Editing an antibody against an archaeal acylphosphatase

The target, an acylphosphatase from Archaea: MDEIQSLFKERARIHILVYGKVQGVFFRDYTKKEADKLGLTGWVKNIDDAVEIIAEGDKTKLREFILNCQKGNPLSKVEKTDYKWEEYTGKFDRFFINY

The starting antibody Fv, with its heavy chain (HC) and light chain (LC) variable domains: VH: DVQLQESGPSLVKPSQTLSLTCSVTGDSITDDDWSWIRKFPGNRLEYMGFVSYSGGTNYNPSLKSRISITRDTSKNQYYLDLNSVTTEDTATYYCANETKYYWGQGTLVTVSA VL: DIVLTQSPATLSVTPGNSVSLSCRASQSVDFFLHWYQQKSHESPRLLIKYADVRESGIPSRFSGSGSGTDFTLSINSVETEDFGMYFCQQVIGQPRTFGGGTKLEIK

The two are predicted to dock like this:
Amino acid sequence: MDEIQSLFKERARIHILVYGKVQGVFFRDYTKKEADKLGLTGWVKNIDDAVEIIAEGDKTKLREFILNCQKGNPLSKVEKTDYKWEEYTGKFDRFFINY
Amino acid sequence: DVQLQESGPSLVKPSQTLSLTCSVTGDSITDDDWSWIRKFPGNRLEYMGFVSYSGGTNYNPSLKSRISITRDTSKNQYYLDLNSVTTEDTATYYCANETKYYWGQGTLVTVSA
Amino acid sequence: DIVLTQSPATLSVTPGNSVSLSCRASQSVDFFLHWYQQKSHESPRLLIKYADVRESGIPSRFSGSGSGTDFTLSINSVETEDFGMYFCQQVIGQPRTFGGGTKLEIK
């Protein structure tokens, strides 16, 4: 039973806004790389003075992904990360950068 | 299996720089983020900072300009430098990786005249 | 800094009994709370990540619960190998911080 249940991990959706020096510093590329490593789907894009992310997948991997967004890549300086859990949709088959 | 081993002096004089090495086997240091944590007498733990898989760093503000964490990917090692130490820096120092939660054995460093 | 207050400081228990260890945060850390065990002369060992996710290889008698500011580590039917120090750590606030620890000892 435990082995079978580990195959049906809880799926979730998260909506993230990242503020700071996060545009023009390869932050979206970093985000896609981290999402792909964690097996997440969704998208990332620049909006106004922030980066907006939708990610779906395993809830534990999404928790790790939030911390990766807060950490940022070397050229970025993340000042604030807001996030909200949402209902899983299953509408994405990959993680991509929206322009 | 990932293994981490701290090495360096066990005794450092006040005002000097404490320098430690973490030797990593079983994984490339370019595949994770690598941290230093210390445990003071009395069992208080302090997160000191990390060096990322791409070479960036993040430091505890309480250590500000005193701390430097660097790495040498060719030796698969990363380093702690803590400047201007005092007796309050006496602690057991651990290296650790961030995503798999492996820790080294720890090394006691005493700061004493 | 986010302060984590662990209670009790020391907990004496007879093997076979169950115990609960408390960790309280000075502000919400959501579910970004880990639990570590450290036995004498050993490195810390991760037990529970993200409040309630048991790490691979950790016995099922260990479980975590809570969110926000109040967290509990439960050990069902304590075994002799479980004695030692237990620390909580929050990983969302900067800097990351640890609690002061709970010593679990034989009664």

The site spans a helical stretch of the target from Tyr30 to Lys37, another from Thr60 to Lys71, the loop through Pro74, and the strand residues Tyr83 and Trp85. Antibody residues carry an HC or LC label and are numbered sequentially along each chain; unlabelled residues belong to the target. Every structure and outcome here is a computed prediction, untested by experiment. Each round is compared with the reference, the best design so far.

Round 1. Assuming a variant with LC phenylalanine 31 to arginine and LC phenylalanine 32 to tyrosine were built, would it beat the starting design at binding?

Result: Probably not; it is predicted to fall far short. In the reference, these CDR-L1 rings cover a largely hydrophobic patch, LC Phe31 against Arg63 and Trp85, and LC Phe32 against Arg63, Ile66, Leu67 and Tyr83. The variant has no reliable pose. A positive charge near Arg63 or a hydroxyl in the patch could be responsible.

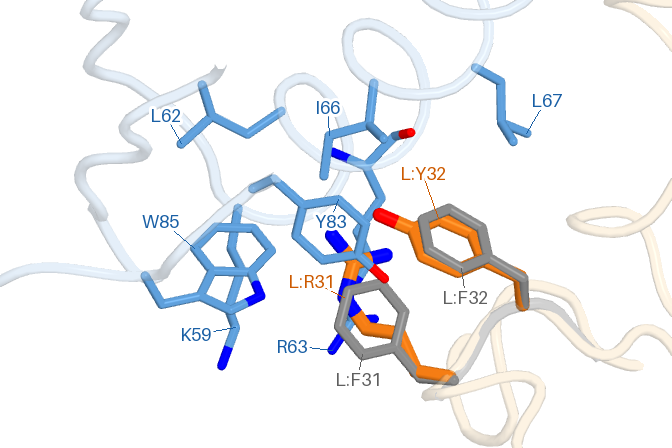
LC Phe31 to Arg and LC Phe32 to Tyr, overlaid on the earlier pose near Arg63, Leu67 and Trp85, with old side chains gray, new ones orange and target residues blue. The close-ups each come from a single predicted structure, whose polar contacts are dashed; the description keeps to bonds found in a majority of the models.

Round 2. What's the verdict on LC phenylalanine 32 to leucine?

Result: Unfavourable, with far weaker predicted binding. The model cannot settle on a pose, even though leucine is also hydrophobic. This suggests that the patch around Ile66, Leu67 and Tyr83 needs the broad, flat face of phenylalanine.

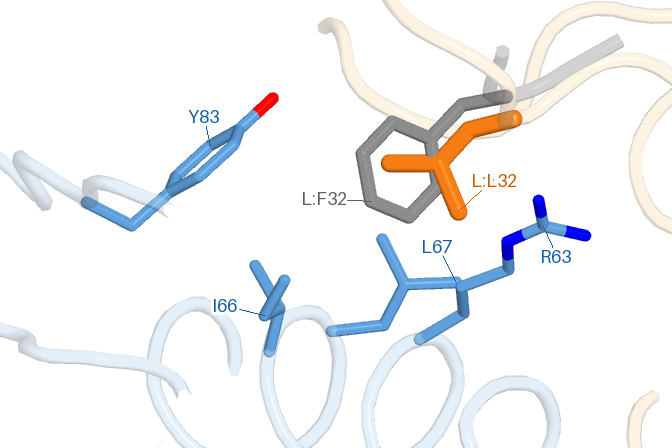
LC Phe32 to Leu, overlaid on the earlier pose beside Arg63, Ile66, Leu67 and Tyr83.

Round 3. Say we engineered in HC serine 52 to methionine and HC threonine 99 to serine. Gain, loss, or no real change in binding?

Result: A large predicted gain, and this becomes the reference. In CDR-H2, HC Ser52 grazes Pro74, whereas the longer methionine brushes Lys71, Gly72 and Asn73. HC residue 99, in CDR-H3, only skims Glu64 before and after. Methionine may fit the loop better, but such faint contacts do not explain the size of the gain, and neither edit can claim it alone.

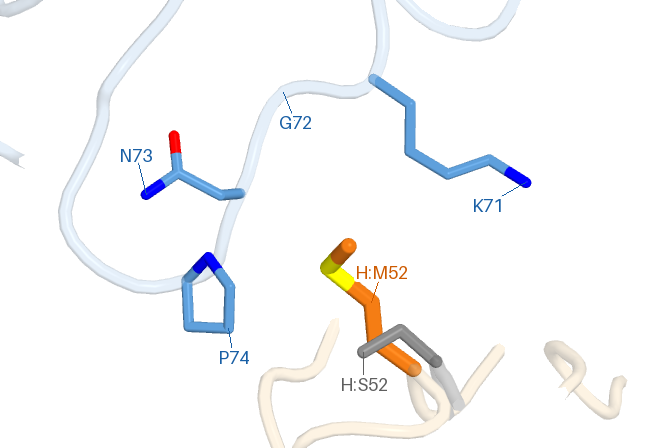
HC Ser52 to Met beside Lys71, Gly72, Asn73 and Pro74.

Round 4. Is pairing HC tyrosine 53 to arginine with LC phenylalanine 32 to aspartate harmful or helpful?

Result: Very harmful, by prediction. In the reference, HC Tyr53 of CDR-H2 lightly touches Tyr30, Lys33 and Glu34, while LC Phe32 rests on Ile66, Leu67 and Tyr83. No dependable pose emerges for the variant. Trading that ring for a charge on a hydrophobic patch could be enough, so little is learned about the arginine.

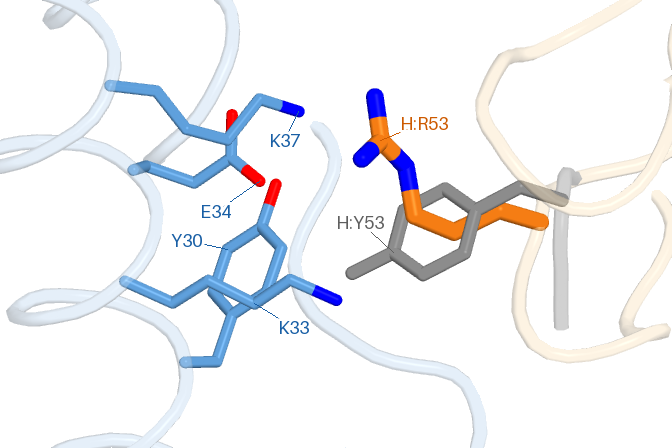
HC Tyr53 to Arg, overlaid on the earlier pose near Tyr30, Lys33, Glu34 and Lys37.

Round 5. Would a variant with HC aspartate 33 to tyrosine and LC isoleucine 92 to leucine outcompete the reference for the target?

Result: No, it is expected to lose by a wide margin. HC Asp33, in CDR-H1, forms a salt bridge with Lys71; tyrosine instead lies against Asn68 and Lys71 and hydrogen bonds to Tyr30. In CDR-L3, the backbone hydrogen bond from LC Ile92 to Gln70 disappears, and leucine just grazes Leu67 and Gln70. The new contacts apparently cannot replace the lost ones, though the blame cannot be divided.

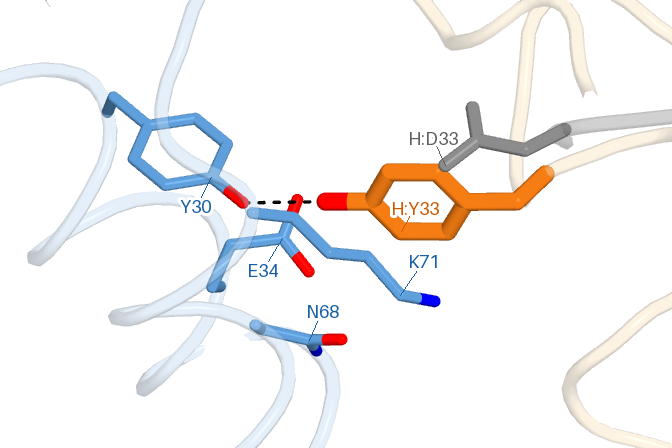
HC Asp33 to Tyr among Tyr30, Glu34, Asn68 and Lys71.

Round 6. Would HC glutamate 98 to aspartate with LC isoleucine 92 to threonine hurt how this binder sticks to the target?

Result: No, the pair is predicted to help, and it becomes the reference. HC Glu98 in CDR-H3 has only a faint contact with Lys71, and the shorter aspartate makes no lasting contact. LC Thr92 hydrogen bonds to Gln70, where isoleucine does so through its backbone. A small polar side chain plausibly suits the glutamine, but the gain belongs to the pair.

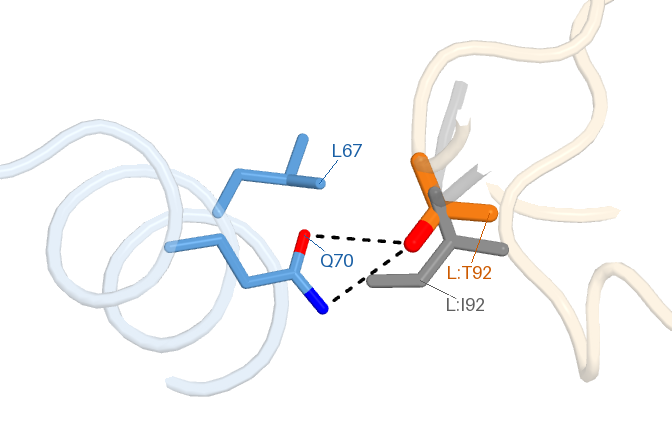
LC Ile92 to Thr beside Leu67 and Gln70.

Round 7. If built, would a variant with LC phenylalanine 31 to alanine and LC tyrosine 50 to tryptophan beat the reference?

Result: Probably not; its predicted binding is much weaker. LC Phe31 covers Arg63, Tyr83 and Trp85, while alanine hardly reaches Arg63. In CDR-L2, tryptophan keeps the packing of LC Tyr50 on Thr60, Arg63 and Glu64, but loses Leu67 and a backbone hydrogen bond to Arg63. LC Phe32 gains contact with Arg63, yet the salt bridge from LC Asp52 to that arginine breaks. Together the edits seem to loosen the hold on this helix.

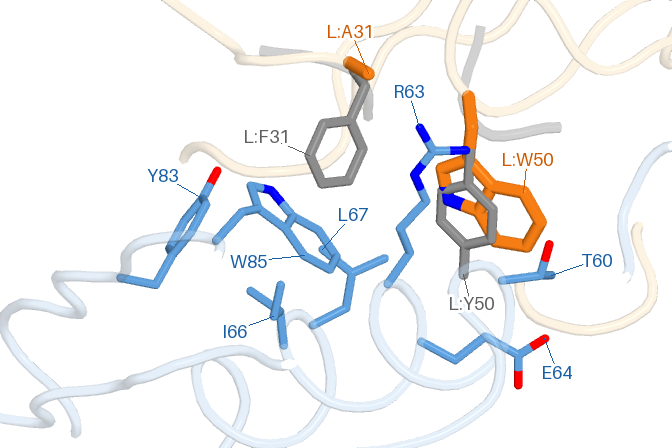
LC Tyr50 to Trp and LC Phe31 to Ala, with Thr60, Arg63, Glu64, Leu67 and Trp85.

Round 8. What's the verdict on HC serine 99 to aspartate with LC aspartate 52 to isoleucine?

Result: Strongly unfavourable for predicted binding. The variant cannot be placed with confidence. HC Ser99 sits at the edge of Glu64, where an aspartate might be repelled, and isoleucine cannot keep the salt bridge from LC Asp52 to Arg63. Either could contribute.

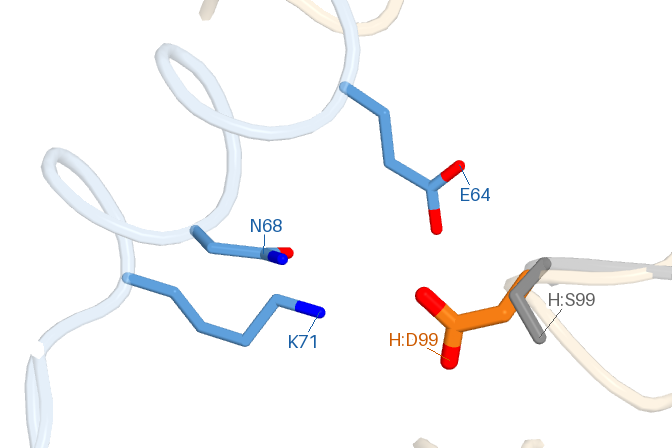
HC Ser99 to Asp, overlaid on the earlier pose near Glu64, Asn68 and Lys71.

Round 9. Say we introduced HC aspartate 33 to tryptophan and LC aspartate 30 to tryptophan. Gain, loss, or no real change?

Result: A large predicted loss, with no trustworthy pose. In the reference, HC Asp33 pairs with Lys71 and LC Asp30 of CDR-L1 hydrogen bonds to Tyr83. Bulky rings remove both carboxylates and may also crowd the interface.

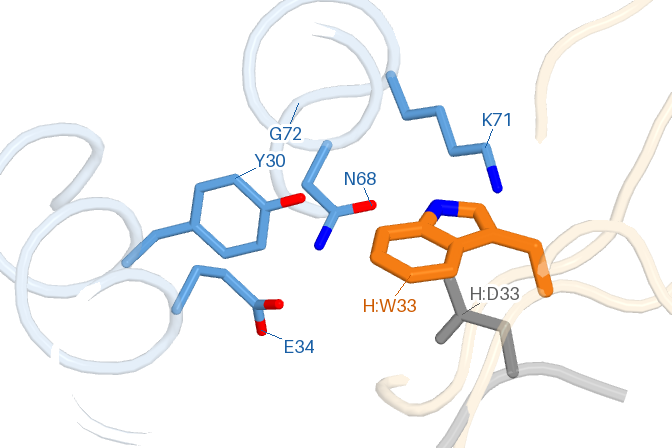
HC Asp33 to Trp near Tyr30, Glu34, Asn68, Lys71 and Gly72.

Round 10. Is HC aspartate 31 to serine harmful or helpful?

Result: Neither, apparently; predicted binding is about the same, so the reference stays. HC Asp31 in CDR-H1 has a backbone hydrogen bond with Lys37, which serine only brushes. That bond and the negative charge both seem dispensable.

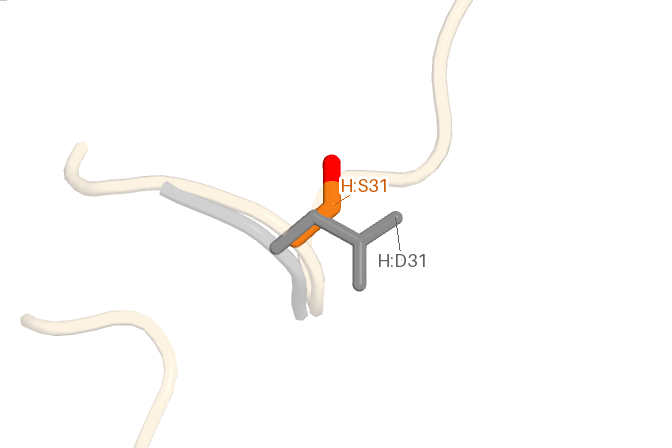
HC Asp31 to Ser, with no target residue close enough to be drawn.

Round 11. Would the HC tyrosine 53 to threonine variant outcompete the reference?

Result: No, it is predicted to lose. In the current reference, the tyrosine lies along Tyr30, Lys33 and Glu34 and hydrogen bonds to Glu34. Threonine merely grazes Lys37. It has a hydroxyl too, but presumably lacks the reach and surface to engage this helix.

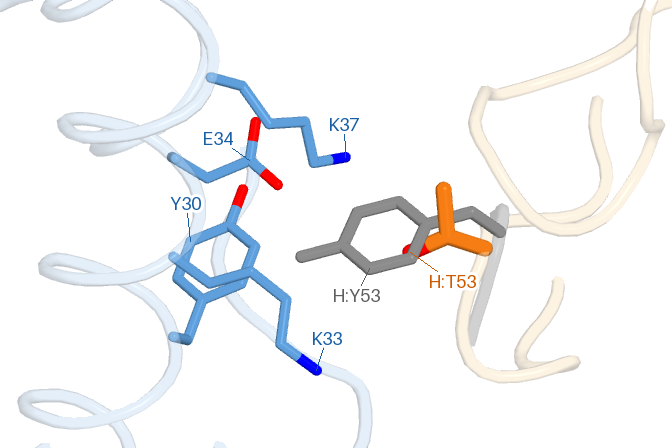
HC Tyr53 to Thr beside Tyr30, Lys33, Glu34 and Lys37.

Round 12. Would LC phenylalanine 31 to glutamate hurt how the binder sticks?

Result: No, the model expects it to help, and it becomes the reference. Packing on Arg63, Tyr83 and Trp85 gives way to a salt bridge with Arg63, and LC Phe32 now packs on that arginine too. Meanwhile LC Asp52 loses its own bridge to Arg63, and LC Tyr50 loses its backbone bond to Arg63 and its contact with Glu64. Pairing with the arginine from position 31 seems worth those costs, which fits the poor showing of the variants with arginine or alanine here.

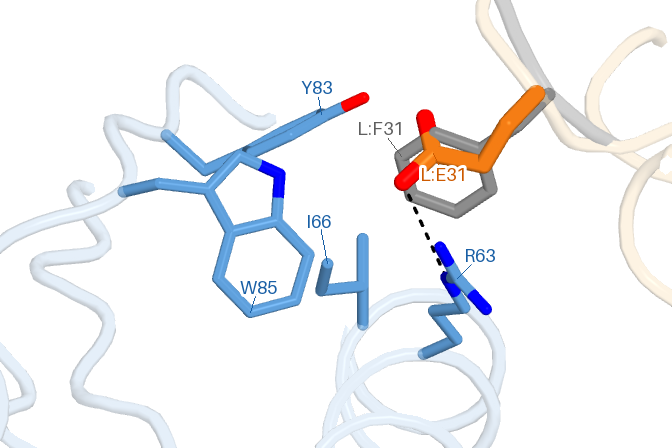
LC Phe31 to Glu with Arg63, Ile66, Tyr83 and Trp85.

Round 13. Assuming a variant with HC tyrosine 53 to phenylalanine and LC aspartate 52 to isoleucine were built, would it beat the reference?

Result: Probably not; it is predicted to fall short. HC Tyr53 packs on Lys33 and Glu34 and hydrogen bonds to Glu34, whereas phenylalanine rests on Tyr30 and Lys33 without that bond. LC residue 52 only skims Arg63 either way. The missing hydroxyl is a plausible cause, though removing a negative charge near Arg63 may also matter.

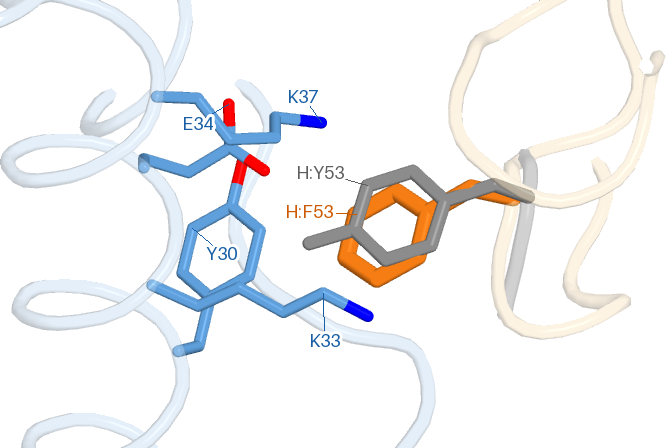
HC Tyr53 to Phe beside Tyr30, Lys33, Glu34 and Lys37.

Round 14. What's the verdict on LC valine 29 to isoleucine?

Result: Neutral. Predicted binding is essentially unchanged, and the edit is not kept. Neither side chain at this CDR-L1 position is in steady contact with the target, so the extra carbon probably has nothing to offer.

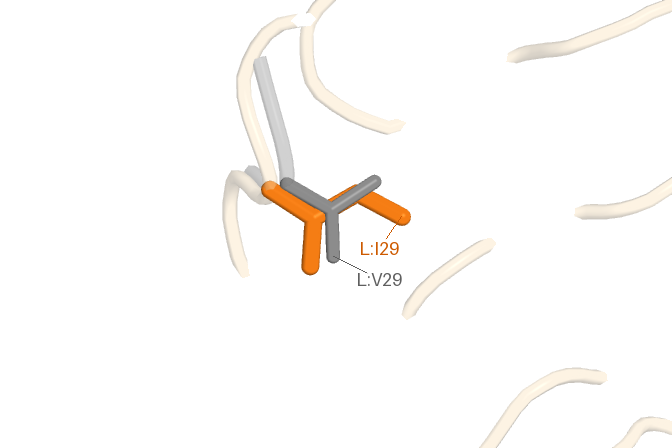
LC Val29 to Ile, with no target residue near enough to show.

Round 15. Say we combined LC valine 29 to isoleucine with LC valine 53 to threonine. Gain, loss, or no real change?

Result: No real change is predicted, and the reference stands. LC residue 29 again stays clear of the target. In CDR-L2, LC Val53 grazes Thr60 and Arg63, while threonine hydrogen bonds to Arg63 and the LC Asp52 salt bridge returns. The added bonds bring no evident benefit, perhaps because LC Glu31 already satisfies the arginine.

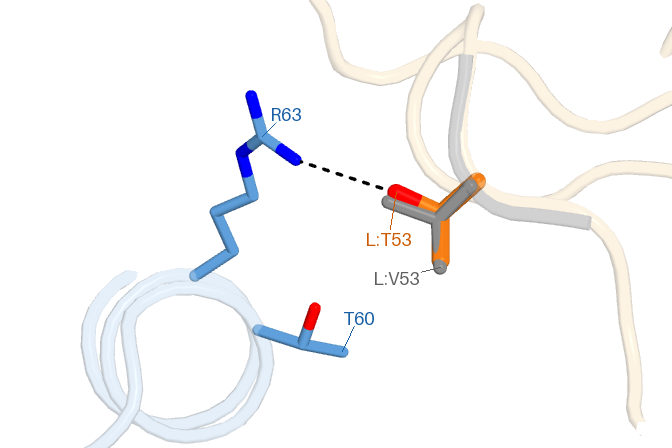
LC Val53 to Thr beside Thr60 and Arg63.

The best design overall comes from round 12 and carries HC Met52, HC Asp98, HC Ser99, LC Glu31 and LC Thr92. It is predicted to bind far better than the start, with a confidently modelled interface.

Its sequence: VH: DVQLQESGPSLVKPSQTLSLTCSVTGDSITDDDWSWIRKFPGNRLEYMGFVMYSGGTNYNPSLKSRISITRDTSKNQYYLDLNSVTTEDTATYYCANDSKYYWGQGTLVTVSA VL: DIVLTQSPATLSVTPGNSVSLSCRASQSVDEFLHWYQQKSHESPRLLIKYADVRESGIPSRFSGSGSGTDFTLSINSVETEDFGMYFCQQVTGQPRTFGGGTKLEIK

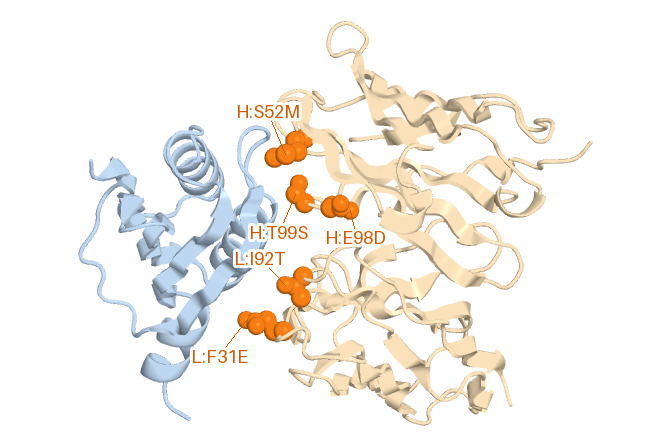
The final complex, with the target pale blue, the binder pale orange and side chains that differ from the start as orange spheres.

What does this target want from a binder? The predictions favor a hydrophobic core flanked by acidic partners for its basic residues. LC Phe32 covers Ile66, Leu67 and Tyr83, with LC Tyr50 and LC Val91 also on Leu67. LC Glu31 pairs with Arg63, and HC Asp33 with Lys71, against which HC Phe50 packs. HC position 53 does best with tyrosine, offering a ring to Lys33 and a hydroxyl to Glu34, and LC Asp30 bonds to Tyr83. HC Met52 on Pro74 and LC Thr92 at Gln70 are worth keeping, though each arrives with a second edit.

The predictions argue against replacing LC Phe32, even with leucine, or shrinking HC Tyr53. Less certainly, since the evidence comes from paired edits, they disfavor large rings in place of HC Asp33 or LC Asp30, tryptophan at LC 50, isoleucine at LC 52, and like charges beside Arg63 or Glu64. The edits tried at HC 31, LC 29 and LC 53 make little predicted difference, even when they add a hydrogen bond.